Antibody Fv replacements against a Prevotellaceae acyl carrier protein

The target was an acyl carrier protein from Prevotellaceae: MSRQQEIAQIVLEILEEPISEKSINEIINSQNITDMGMTSLNMVMFIVELENKYDCKIDITGLCTKDMHTVAGWCKLIDKVITK

The starting Fv, with heavy chain (HC) and light chain (LC) each numbered sequentially: VH: EVKLHQSGAELVNPGASVKISCKAPGYLAWFLTIEWVKQRPGHGLEWIGEILPSSGKTNYNEKFKDKATFTADTSSNTAYMQLSSLTSDDSAVYYCAKLPFVYWGQGTTVTVSS VL: DIELTQSPSSMYASLGERVTITCKASQDVRKVLNWFQQKPGKSPKTLIYHTNKLADGVPSRFSGSGSGQDYSLIISSLEFEDMGIYYCLQFYKLPFTFGGGTKLELK

Co-folded model of the target and the binder:
Amino acid sequence: MSRQQEIAQIVLEILEEPISEKSINEIINSQNITDMGMTSLNMVMFIVELENKYDCKIDITGLCTKDMHTVAGWCKLIDKVITK
Amino acid sequence: EVKLHQSGAELVNPGASVKISCKAPGYLAWFLTIEWVKQRPGHGLEWIGEILPSSGKTNYNEKFKDKATFTADTSSNTAYMQLSSLTSDDSAVYYCAKLPFVYWGQGTTVTVSS
Amino acid sequence: DIELTQSPSSMYASLGERVTITCKASQDVRKVLNWFQQKPGKSPKTLIYHTNKLADGVPSRFSGSGSGQDYSLIISSLEFEDMGIYYCLQFYKLPFTFGGGTKLELK
């Protein structure tokens, strides 16, 4: 799976939604995942799951707010953190 | 170092209103909620409620829904809590926080005089 | 409302001692629980988030564990600077609630 697909799957798991090629693509293509139920609480769980999956520490103080709305933005952040 | 900066202490009369500000650095993610917390000696900590600055969506603790009103101004990175119809029970230190990593403000002491 | 009961409410401990503070929730909080420290006249400082994640800048002698309704904060070897009041906080379910606190004093 691509990193975008991996991240989208985590979003679906946290939202307790069915995982399919269609639902993964809906998350990947979303312009704002907070509109899909990724609230502040779910975002905590999301960040924790990302840290666990990629064995990293995520510092949200360095994040661009618009990037955190999309799977692509989170993918960019994770790629930056793990290649450091 | 304090990550969130709150407005200064307030000495106010019973029945008045007060508005507390909480300013975050521009680099903090504003799609996450700002939490408001009340602390009184002997009464512990109480969650007042939260605001999601990006949408303006609020959740209030039922205990405080008629006492507190939240607003936010994303252009100035500032959240506000207004406390109305003040009584001596409202004398407390009020904190803003950004959950769940819990960046806390320094606190704002409100003293309601007689 | 989810009630958080901390034990003990206060305690004395010696330098270098292992300290354990517990937080029991009235229902499952799915590990969505933080620990923070507050010293007199200071704002809270988060130590542990999401049960067992160490917050940035917090010494490694602090750790957390738990699941379901039962959570613990552990200080492996008490230092003088660790005195203060410790609180748990759940933010799994509205309204978010705090434990009553555990005051930790040097013996």
């Amino acid at each position: 799976m691509s990193r975008q697909q991996e991240i989208a799957q985590i979003v679906l798991e946290i939202l307790e939604e069915p995982i399919s090629e269609k639902s993964i693509n809906e998350i990947i293509n979303s312009q704002n995942i907070t509109d899909m139920g990724m609230t502040s609480l779910n975002m905590v769980m999301f960040i924790v799951e990302l840290e666990n999956k990629y064995d990293c520490k995520i510092d949200i103080t360095g994040l661009c707010t618009k990037d955190m709305h999309t799977v692509a933005g989170w993918c960019k952040l994770i790629d930056k953190v793990i290649t450091k | 170092e304090v990550k969130l900066h709150q407005s200064g202490a307030e000495l106010v009369n019973p029945g008045a209103s007060v508005k507390i500000s909480c300013k975050a650095p521009g680099y903090l993610a504003w799609f996450l909620t700002i939490e408001w917390v009340k602390q009184r000696p002997g009464h512990g900590l109480e969650w007042i409620g939260e605001i999601l600055p990006s949408s303006g969506k609020t959740n209030y603790n039922e205990k405080f829904k008629d006492k507190a009103t939240f607003t936010a101004d994303t252009s100035s990175n500032t959240a506000y809590m207004q406390l109305s119809s003040l009584t001596s029970d409202d004398s407390a230190v009020y904190y803003c926080a950004k959950l769940p990593f819990v960046y806390w403000g320094q606190g704002t002491t409100v003293t309601v005089s007689s | 409302d989810i009630e958080l009961t901390q034990s003990p409410s206060s305690m004395y401990a010696s330098l270098g001692e292992r300290v354990t503070i517990t937080c029991k929730a009235s229902q499952d909080v799915r590990k969505v629980l933080n620990w923070f420290q507050q010293k007199p006249g200071k704002s809270p400082k988060t130590l542990i988030y999401h049960t067992n994640k160490l917050a940035d800048g917090v010494p490694s002698r602090f750790s957390g564990s738990g699941s379901g309704q039962d959570y613990s904060l552990i200080i492996s070897s008490l230092e003088f600077e660790d005195m203060g009041i410790y609180y748990c906080l759940q933010f799994y379910k509205l309204p978010f609630t705090f434990g009553g606190g555990t005051k930790l004093e040097l013996k």

All structures were generated by a model, and all binding effects were predicted from those interfaces rather than measured.

When the binder underwent HC L99→Y + LC L94→P, its complex with the target was predicted to form more readily. In CDR-H3, HC L99 had made no steady contact, whereas the tyrosine packed against target V44, plausibly because its longer ring could reach that nonpolar helical surface. LC position 94, in CDR-L3, stayed off the target, and HC F31 lost its contact with target H69. Neither replacement was tested alone, and the mutant became the working design.

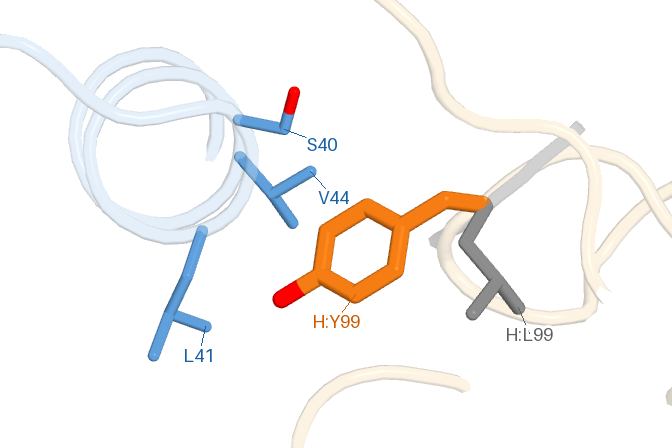
HC L99→Y beside target S40, L41 and V44, with the old side chain gray, the new one orange and target residues blue. Only one of the repeated predictions is pictured each time, with dashes for its possible hydrogen bonds; only those that persist from model to model count as bonds in the text.

Entry for HC L28→Q + HC L52→N + LC Y49→H. Predicted outcome: loss of affinity. In the working design, HC L28 in CDR-H1 rested on target T61, framework residue LC Y49 hydrogen-bonded to target E51, and HC L52 in CDR-H2 had no steady partner. The shorter histidine may have missed the glutamate, but the mutant could not be placed reliably on the target. It was dropped.

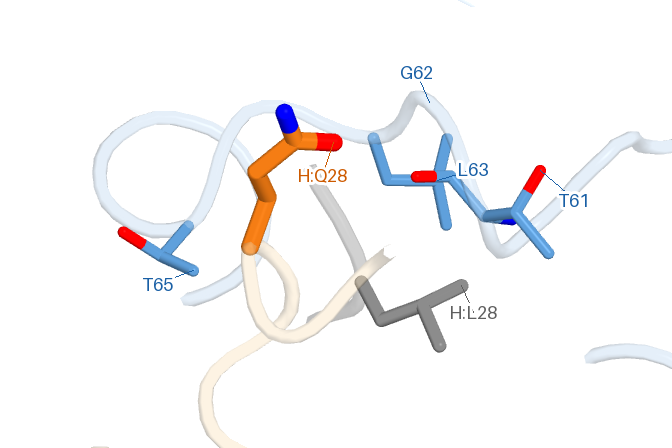
HC L28→Q near target T61, G62, L63 and T65.

Carrying HC Y27→N + HC Y99→I + LC R30→E, the modelled complex appeared far less stable than that of the working design. The CDR-H1 tyrosine had lain against target T61 and the CDR-H3 tyrosine against target V44, while LC R30 in CDR-L1 had no lasting contact. Loss of aromatic packing was a reasonable suspect, though no dependable geometry emerged to support it.

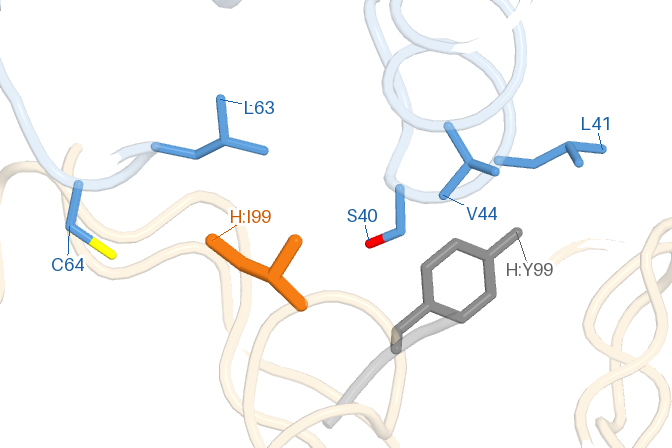
HC Y99→I with target S40, L41, V44, L63 and C64.

With LC V32→M + LC L54→W + LC F91→Q, predicted binding got worse. LC V32 in CDR-L1 and LC F91 in CDR-L3 had both covered target L41, a greasy side chain that polar glutamine would probably suit poorly. LC L54 in CDR-L2 had bonded to target K57 through its backbone, which tryptophan could also do in principle. The mutant's own contacts were uncertain.

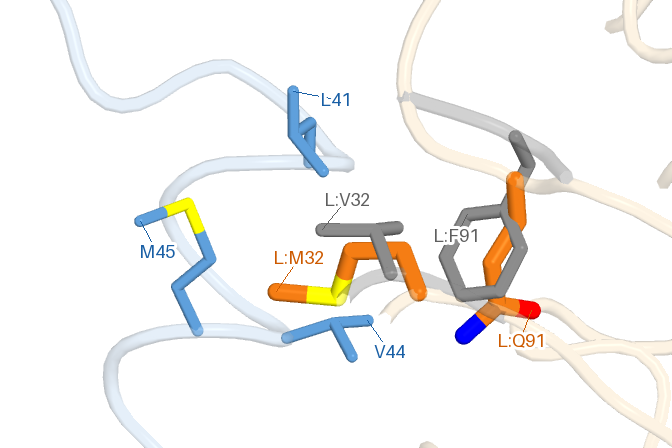
LC V32→M and LC F91→Q around target L41, V44 and M45.

After HC F31→V + LC Y92→K, the complex was expected to form less readily. HC F31 in CDR-H1 had packed against target M43, I47 and M68, with a backbone hydrogen bond to target S40. Valine retained target M43 but exchanged the rest for target T34 and H69, suggesting that it was too short for the hydrophobic patch. LC position 92, in CDR-L3, only grazed target L41 with either residue.

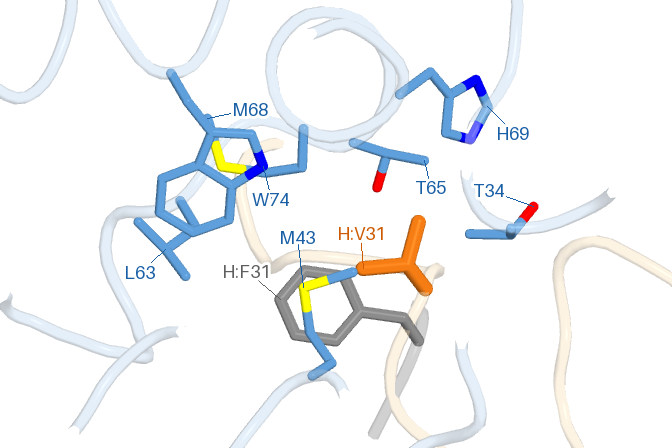
HC F31→V among target T34, M43, M68, H69 and W74.

For HC L32→P + HC Y103→G + LC V32→P, the predicted outcome was a large loss of affinity. HC L32 in CDR-H1 had merely brushed target V44 and I60, but HC Y103 in CDR-H3 had leaned on target I60 and T61, and LC V32 on target L41. No trustworthy binding mode was found. Proline restricts a backbone and glycine loosens it, so distorted loops may have compounded the loss of side chains.

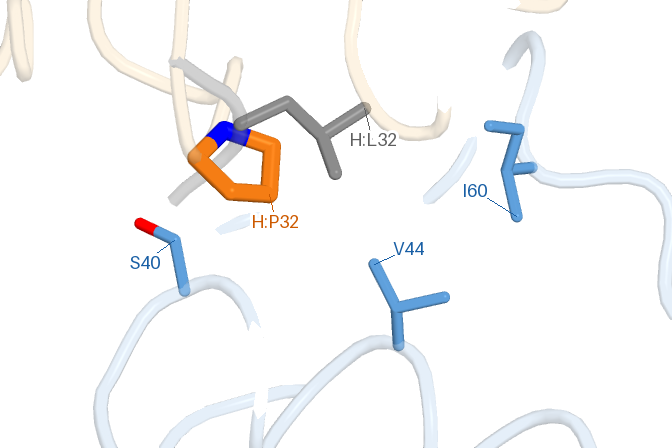
HC L32→P, laid onto the earlier design's pose, near target S40, V44 and I60.

Bearing HC L32→E + LC K53→S, the computed complex looked much less stable than the working design's, and its arrangement was unresolved. Glutamate would have brought a charge near nonpolar target V44 and I60, where shedding water is costly. In CDR-L2, serine may have been too short to keep the hydrogen bond from LC K53 to target N52.

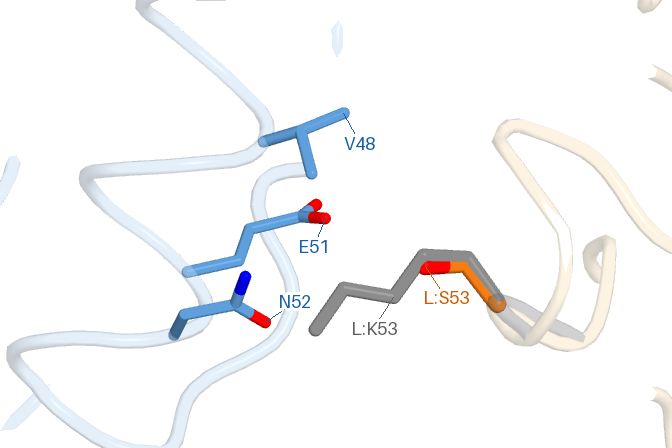
LC K53→S, superposed on the earlier design's pose, with target V48, E51 and N52.

When it came to HC Y27→H + HC F31→M, predicted binding stayed about where it was. Histidine only skimmed target T61, C64 and T65, where tyrosine had packed on T61. Methionine kept phenylalanine's contacts with target M43 and M68 and gained target T34 and H69 in place of S40 and I47, so a long nonpolar chain seemed an adequate substitute. HC Y103 lost target I60. The working design was unchanged.

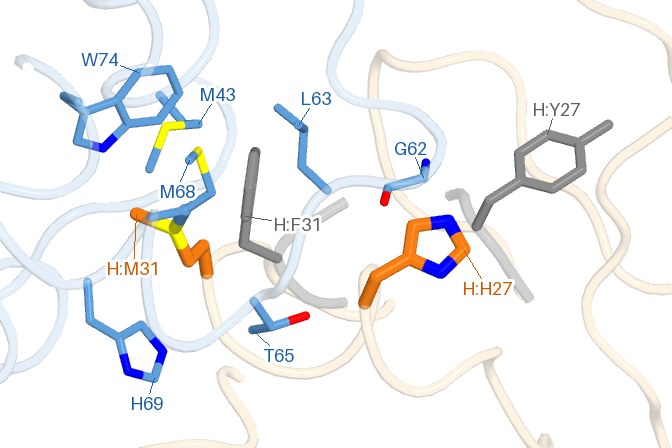
HC F31→M and HC Y27→H with target M43, G62, T65, M68 and H69.

Given HC S55→D + LC V32→K + LC Y92→K, the complex was predicted to form far less readily. HC S55 in CDR-H2 had been out of contact, whereas LC V32 had packed on target L41 and LC Y92 had touched it lightly. Surrounding that leucine with charged lysines was probably unfavorable, although the mutant gave no reliable structure to check.

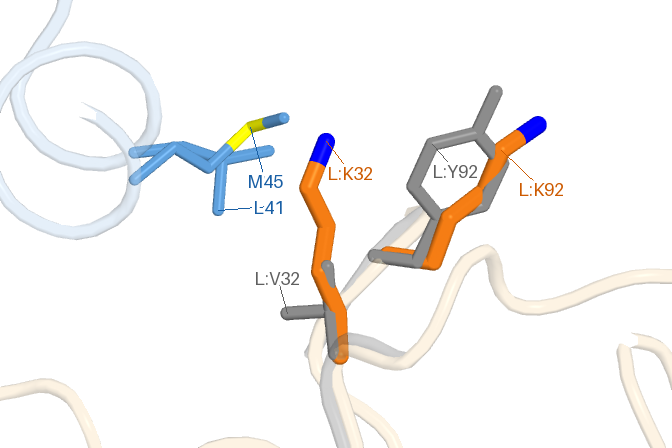
LC V32→K and LC Y92→K, laid onto the earlier design's pose, beside target L41 and M45.

Entry for HC L52→G + HC Y99→L. Predicted outcome: reduced affinity. Restoring leucine removed the ring that had met target V44, and the mutant's placement was doubtful. This fitted a useful role for HC Y99, but glycine could also have loosened CDR-H2, even though HC L52 had no steady target contact.

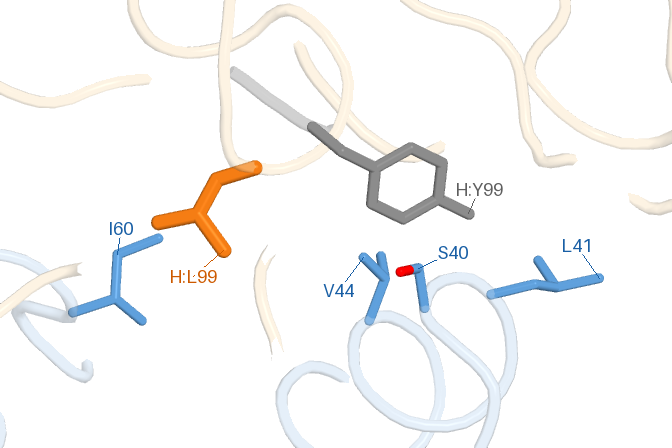
HC Y99→L facing target S40, L41, V44 and I60.

Carrying HC L28→T + HC S54→E + HC K57→S, the modelled complex appeared more stable than that of the working design. Where leucine had simply rested on target T61, HC T28 hydrogen-bonded to the target L63 backbone, packed against target L63 and C64, and bonded through its own backbone to target T65. A small hydroxyl side chain seemed well suited to this target loop.

In CDR-H2, HC E54 reached target H69 with a hydrogen bond that serine had not made, while HC position 57 remained out of contact. LC K53 also gained packing on target V48. All three replacements entered the working design.

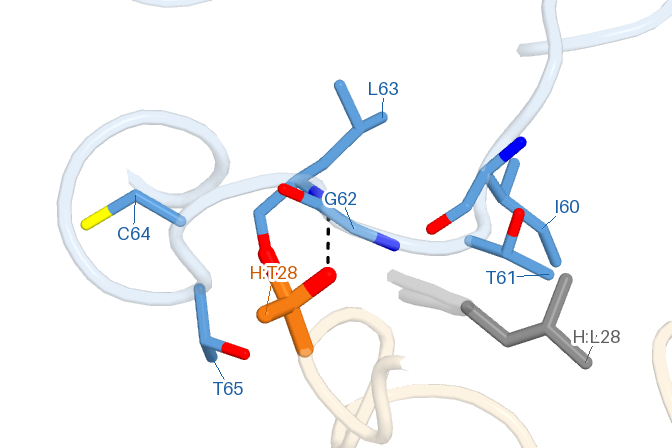
HC L28→T along target I60 through T65, with the old binder laid onto the new pose.

With HC F31→Y + LC R30→S + LC F91→Y, computed binding was about unchanged. HC Y31 kept target M43 and M68 and traded target W74 for T34 and T65. LC S30 gave up a marginal contact with target E16, and LC Y91 left target L41. Elsewhere, HC Y27 gained target G62, and HC L32 and Y99 gained target S40, but HC T28 lost target L63 and C64. These shifts may have cancelled, and the mutant was not kept.

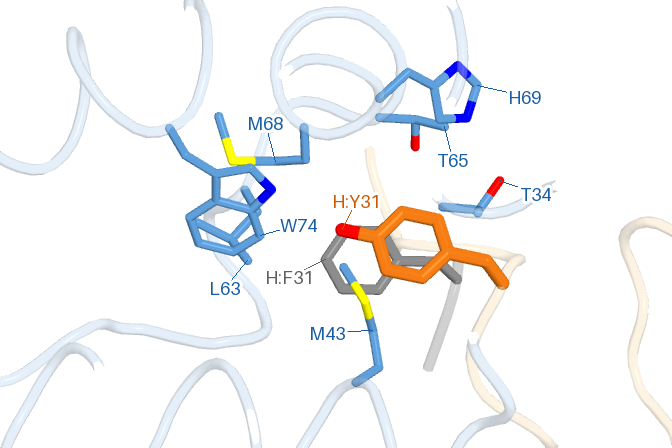
HC F31→Y among target T34, M43, T65, M68 and W74.

When the binder underwent HC I34→E + LC A55→W + LC Y92→G, the complex was predicted to form far more readily. In CDR-L2, alanine had made no steady contact, but LC W55 packed on target K57, as a broad aromatic ring can against lysine's long hydrocarbon stem. HC position 34 in CDR-H1 stayed off the target, and LC G92 grazed target L41 as tyrosine had, so direct contacts explained no contribution from either.

CDR-H1 also resettled. HC T28 gained a backbone-to-backbone hydrogen bond with target T61 while losing its packing on target L63 and C64, and target T65 gained a bond from the HC W30 backbone and packing from HC F31. Credit could not be divided, and the whole mutant became the working design.

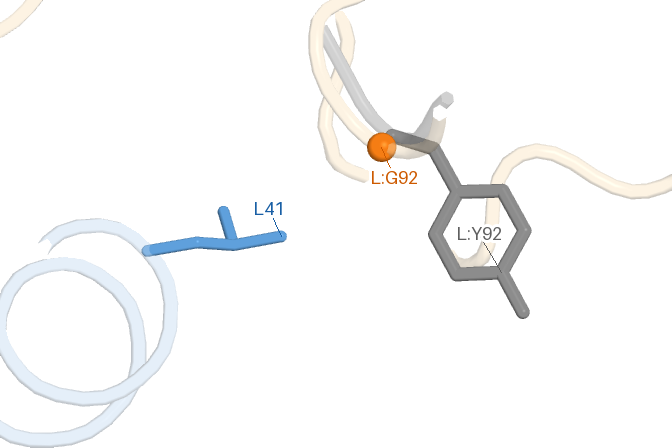
LC Y92→G next to target L41.

For HC E54→T + HC P100→W + LC H50→I, the predicted outcome was a steep loss of affinity. Threonine forfeited the glutamate's contacts with target T65 and H69. In CDR-H3, proline had sat on target V44, whereas tryptophan bonded to target S40 and spread over target M43, V44, I47 and I60. LC I50 in CDR-L2 kept target V48 and added target V44 and M45. However, the binder shifted: HC W30 gained target T34 and H69, while HC V2 and Y27 lost target T61. The extra bulk may have displaced a better overall fit.

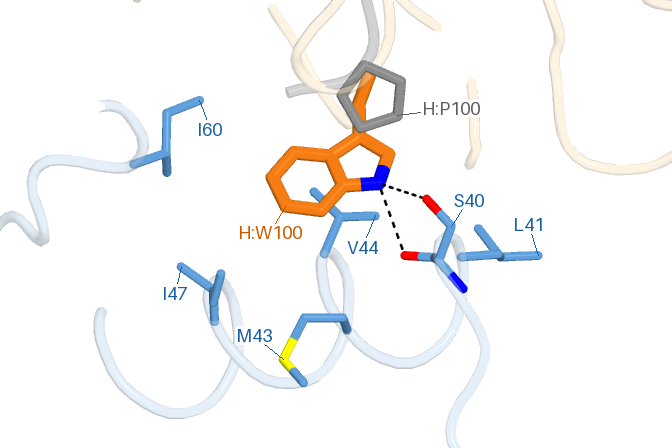
HC P100→W against target S40, M43, V44, I47 and I60.

Bearing HC A29→Q + HC E54→H + LC K53→R, the modelled complex looked far less stable than the working design's. In CDR-H1, HC Q29 exchanged alanine's packing on target I60 for packing and a hydrogen bond at target L63, and HC Y27 and T28 lost target T61. Histidine, like threonine before it, failed to hold target T65 and H69. Arginine preserved lysine's salt bridge to target E51 and bond to target N52, which made the HC replacements the likelier cause.

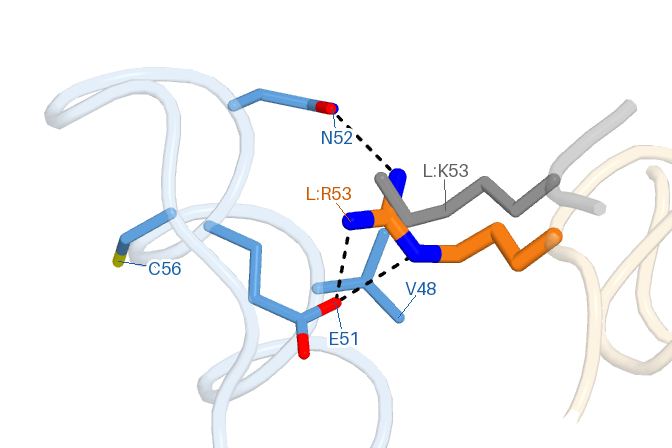
LC K53→R beside target V48, E51, N52 and C56.

As for HC T33→Q + LC G92→I, predicted binding got much worse. HC T33 in CDR-H1 had hydrogen-bonded to target S40 through both backbone and side chain. Glutamine kept the backbone bond and packing but lost the side-chain bond, perhaps being too long for so close a partner. LC I92 still only brushed target L41. HC Y27 and T28 again lost target T61, and a new salt bridge from LC R30 to target E16 evidently did not compensate.

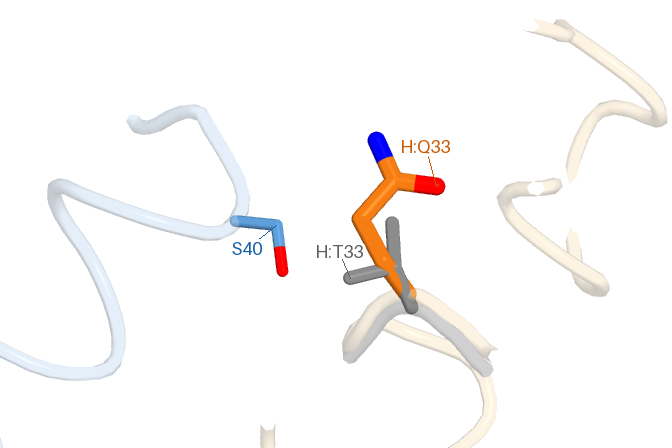
HC T33→Q at target S40.

After HC Y99→V + HC Y103→D + LC Y49→K, the complex was expected to form much less readily. HC Y99 had by now covered target V44, I47 and I60, and HC Y103 target T61, but their replacements made only glancing contact with T61. LC K49 swapped tyrosine's packing on target V48 and hydrogen bond to target E51 for a salt bridge to E51 and contacts with target K57 and I58. The binder moved, and the new charge pair seemed a poor trade for aromatic packing.

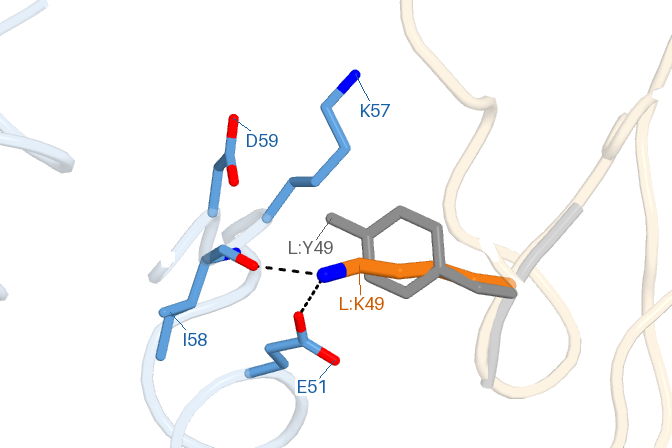
LC Y49→K near target E51, K57, I58 and D59, with the old binder laid onto the new pose.

Entry for HC Y99→W + LC Y49→A + LC G92→D. Predicted outcome: a large loss of affinity. Tryptophan may have been too wide for tyrosine's place against target V44, I47 and I60. Alanine lacked the ring and hydroxyl that had met target V48 and E51, and aspartate put a charge near target L41. Without a credible structure for the mutant, these explanations remained conjecture.

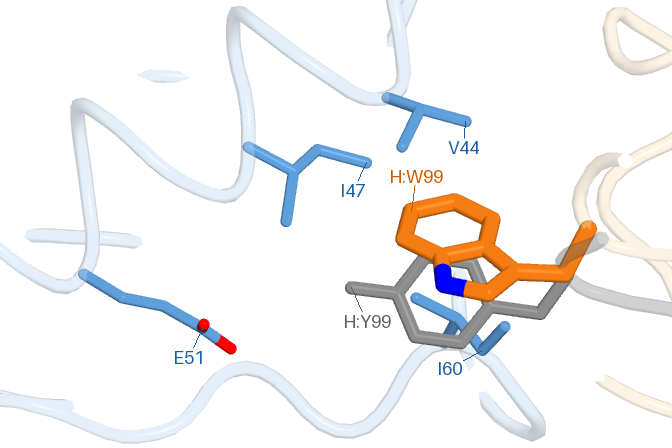
HC Y99→W with target V44, I47, E51 and I60.

The best design overall carried HC L28→T + HC I34→E + HC S54→E + HC K57→S + HC L99→Y + LC A55→W + LC Y92→G + LC L94→P, and was predicted to bind far better than the starting Fv, with a confidently modelled interface.

Its sequence was: VH: EVKLHQSGAELVNPGASVKISCKAPGYTAWFLTEEWVKQRPGHGLEWIGEILPESGSTNYNEKFKDKATFTADTSSNTAYMQLSSLTSDDSAVYYCAKYPFVYWGQGTTVTVSS VL: DIELTQSPSSMYASLGERVTITCKASQDVRKVLNWFQQKPGKSPKTLIYHTNKLWDGVPSRFSGSGSGQDYSLIISSLEFEDMGIYYCLQFGKPPFTFGGGTKLELK

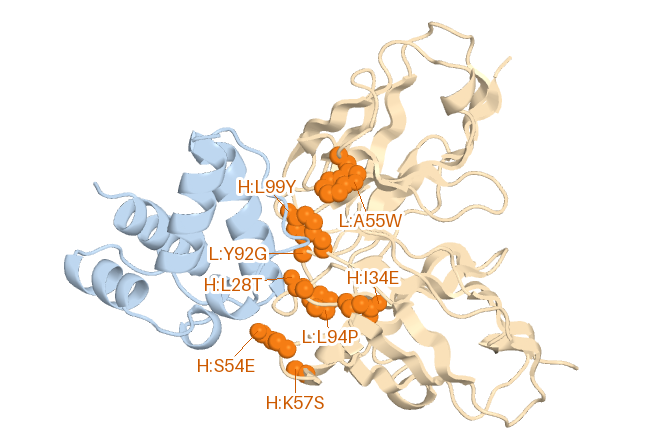
The whole final complex, with the target pale blue, the binder pale orange and side chains that differ from the start as orange spheres.

Against this target, the predictions favored nonpolar cover for the helical face: tyrosine at HC 99 over target V44, I47 and I60, compact HC P100 on target V44, and LC F91 on target L41. At HC 31 they favored a large side chain reaching target M43 and M68, with mutants carrying methionine or tyrosine faring about as well as those with phenylalanine.

Around that core, they favored polar groups of the right length: HC T33 at target S40, HC T28 along target T61, L63 and T65, and HC E54 at target H69. Aromatic HC Y27 and Y103 flanked target T61. On the LC side, Y49 and K53 held target E51, with LC K53 also bonding to target N52, while LC W55 and D56 met target K57 with a ring and an opposite charge.

The predictions disfavored mutants that put charges beside target L41 or V44, introduced proline at position 32 of both chains, added bulk at HC 100, or stripped out interface tyrosines. Because replacements always came in groups, each preference was an inference. New local contacts repeatedly failed to rescue mutants in which CDR-H1 lost contacts with the target loop around I60 and T61.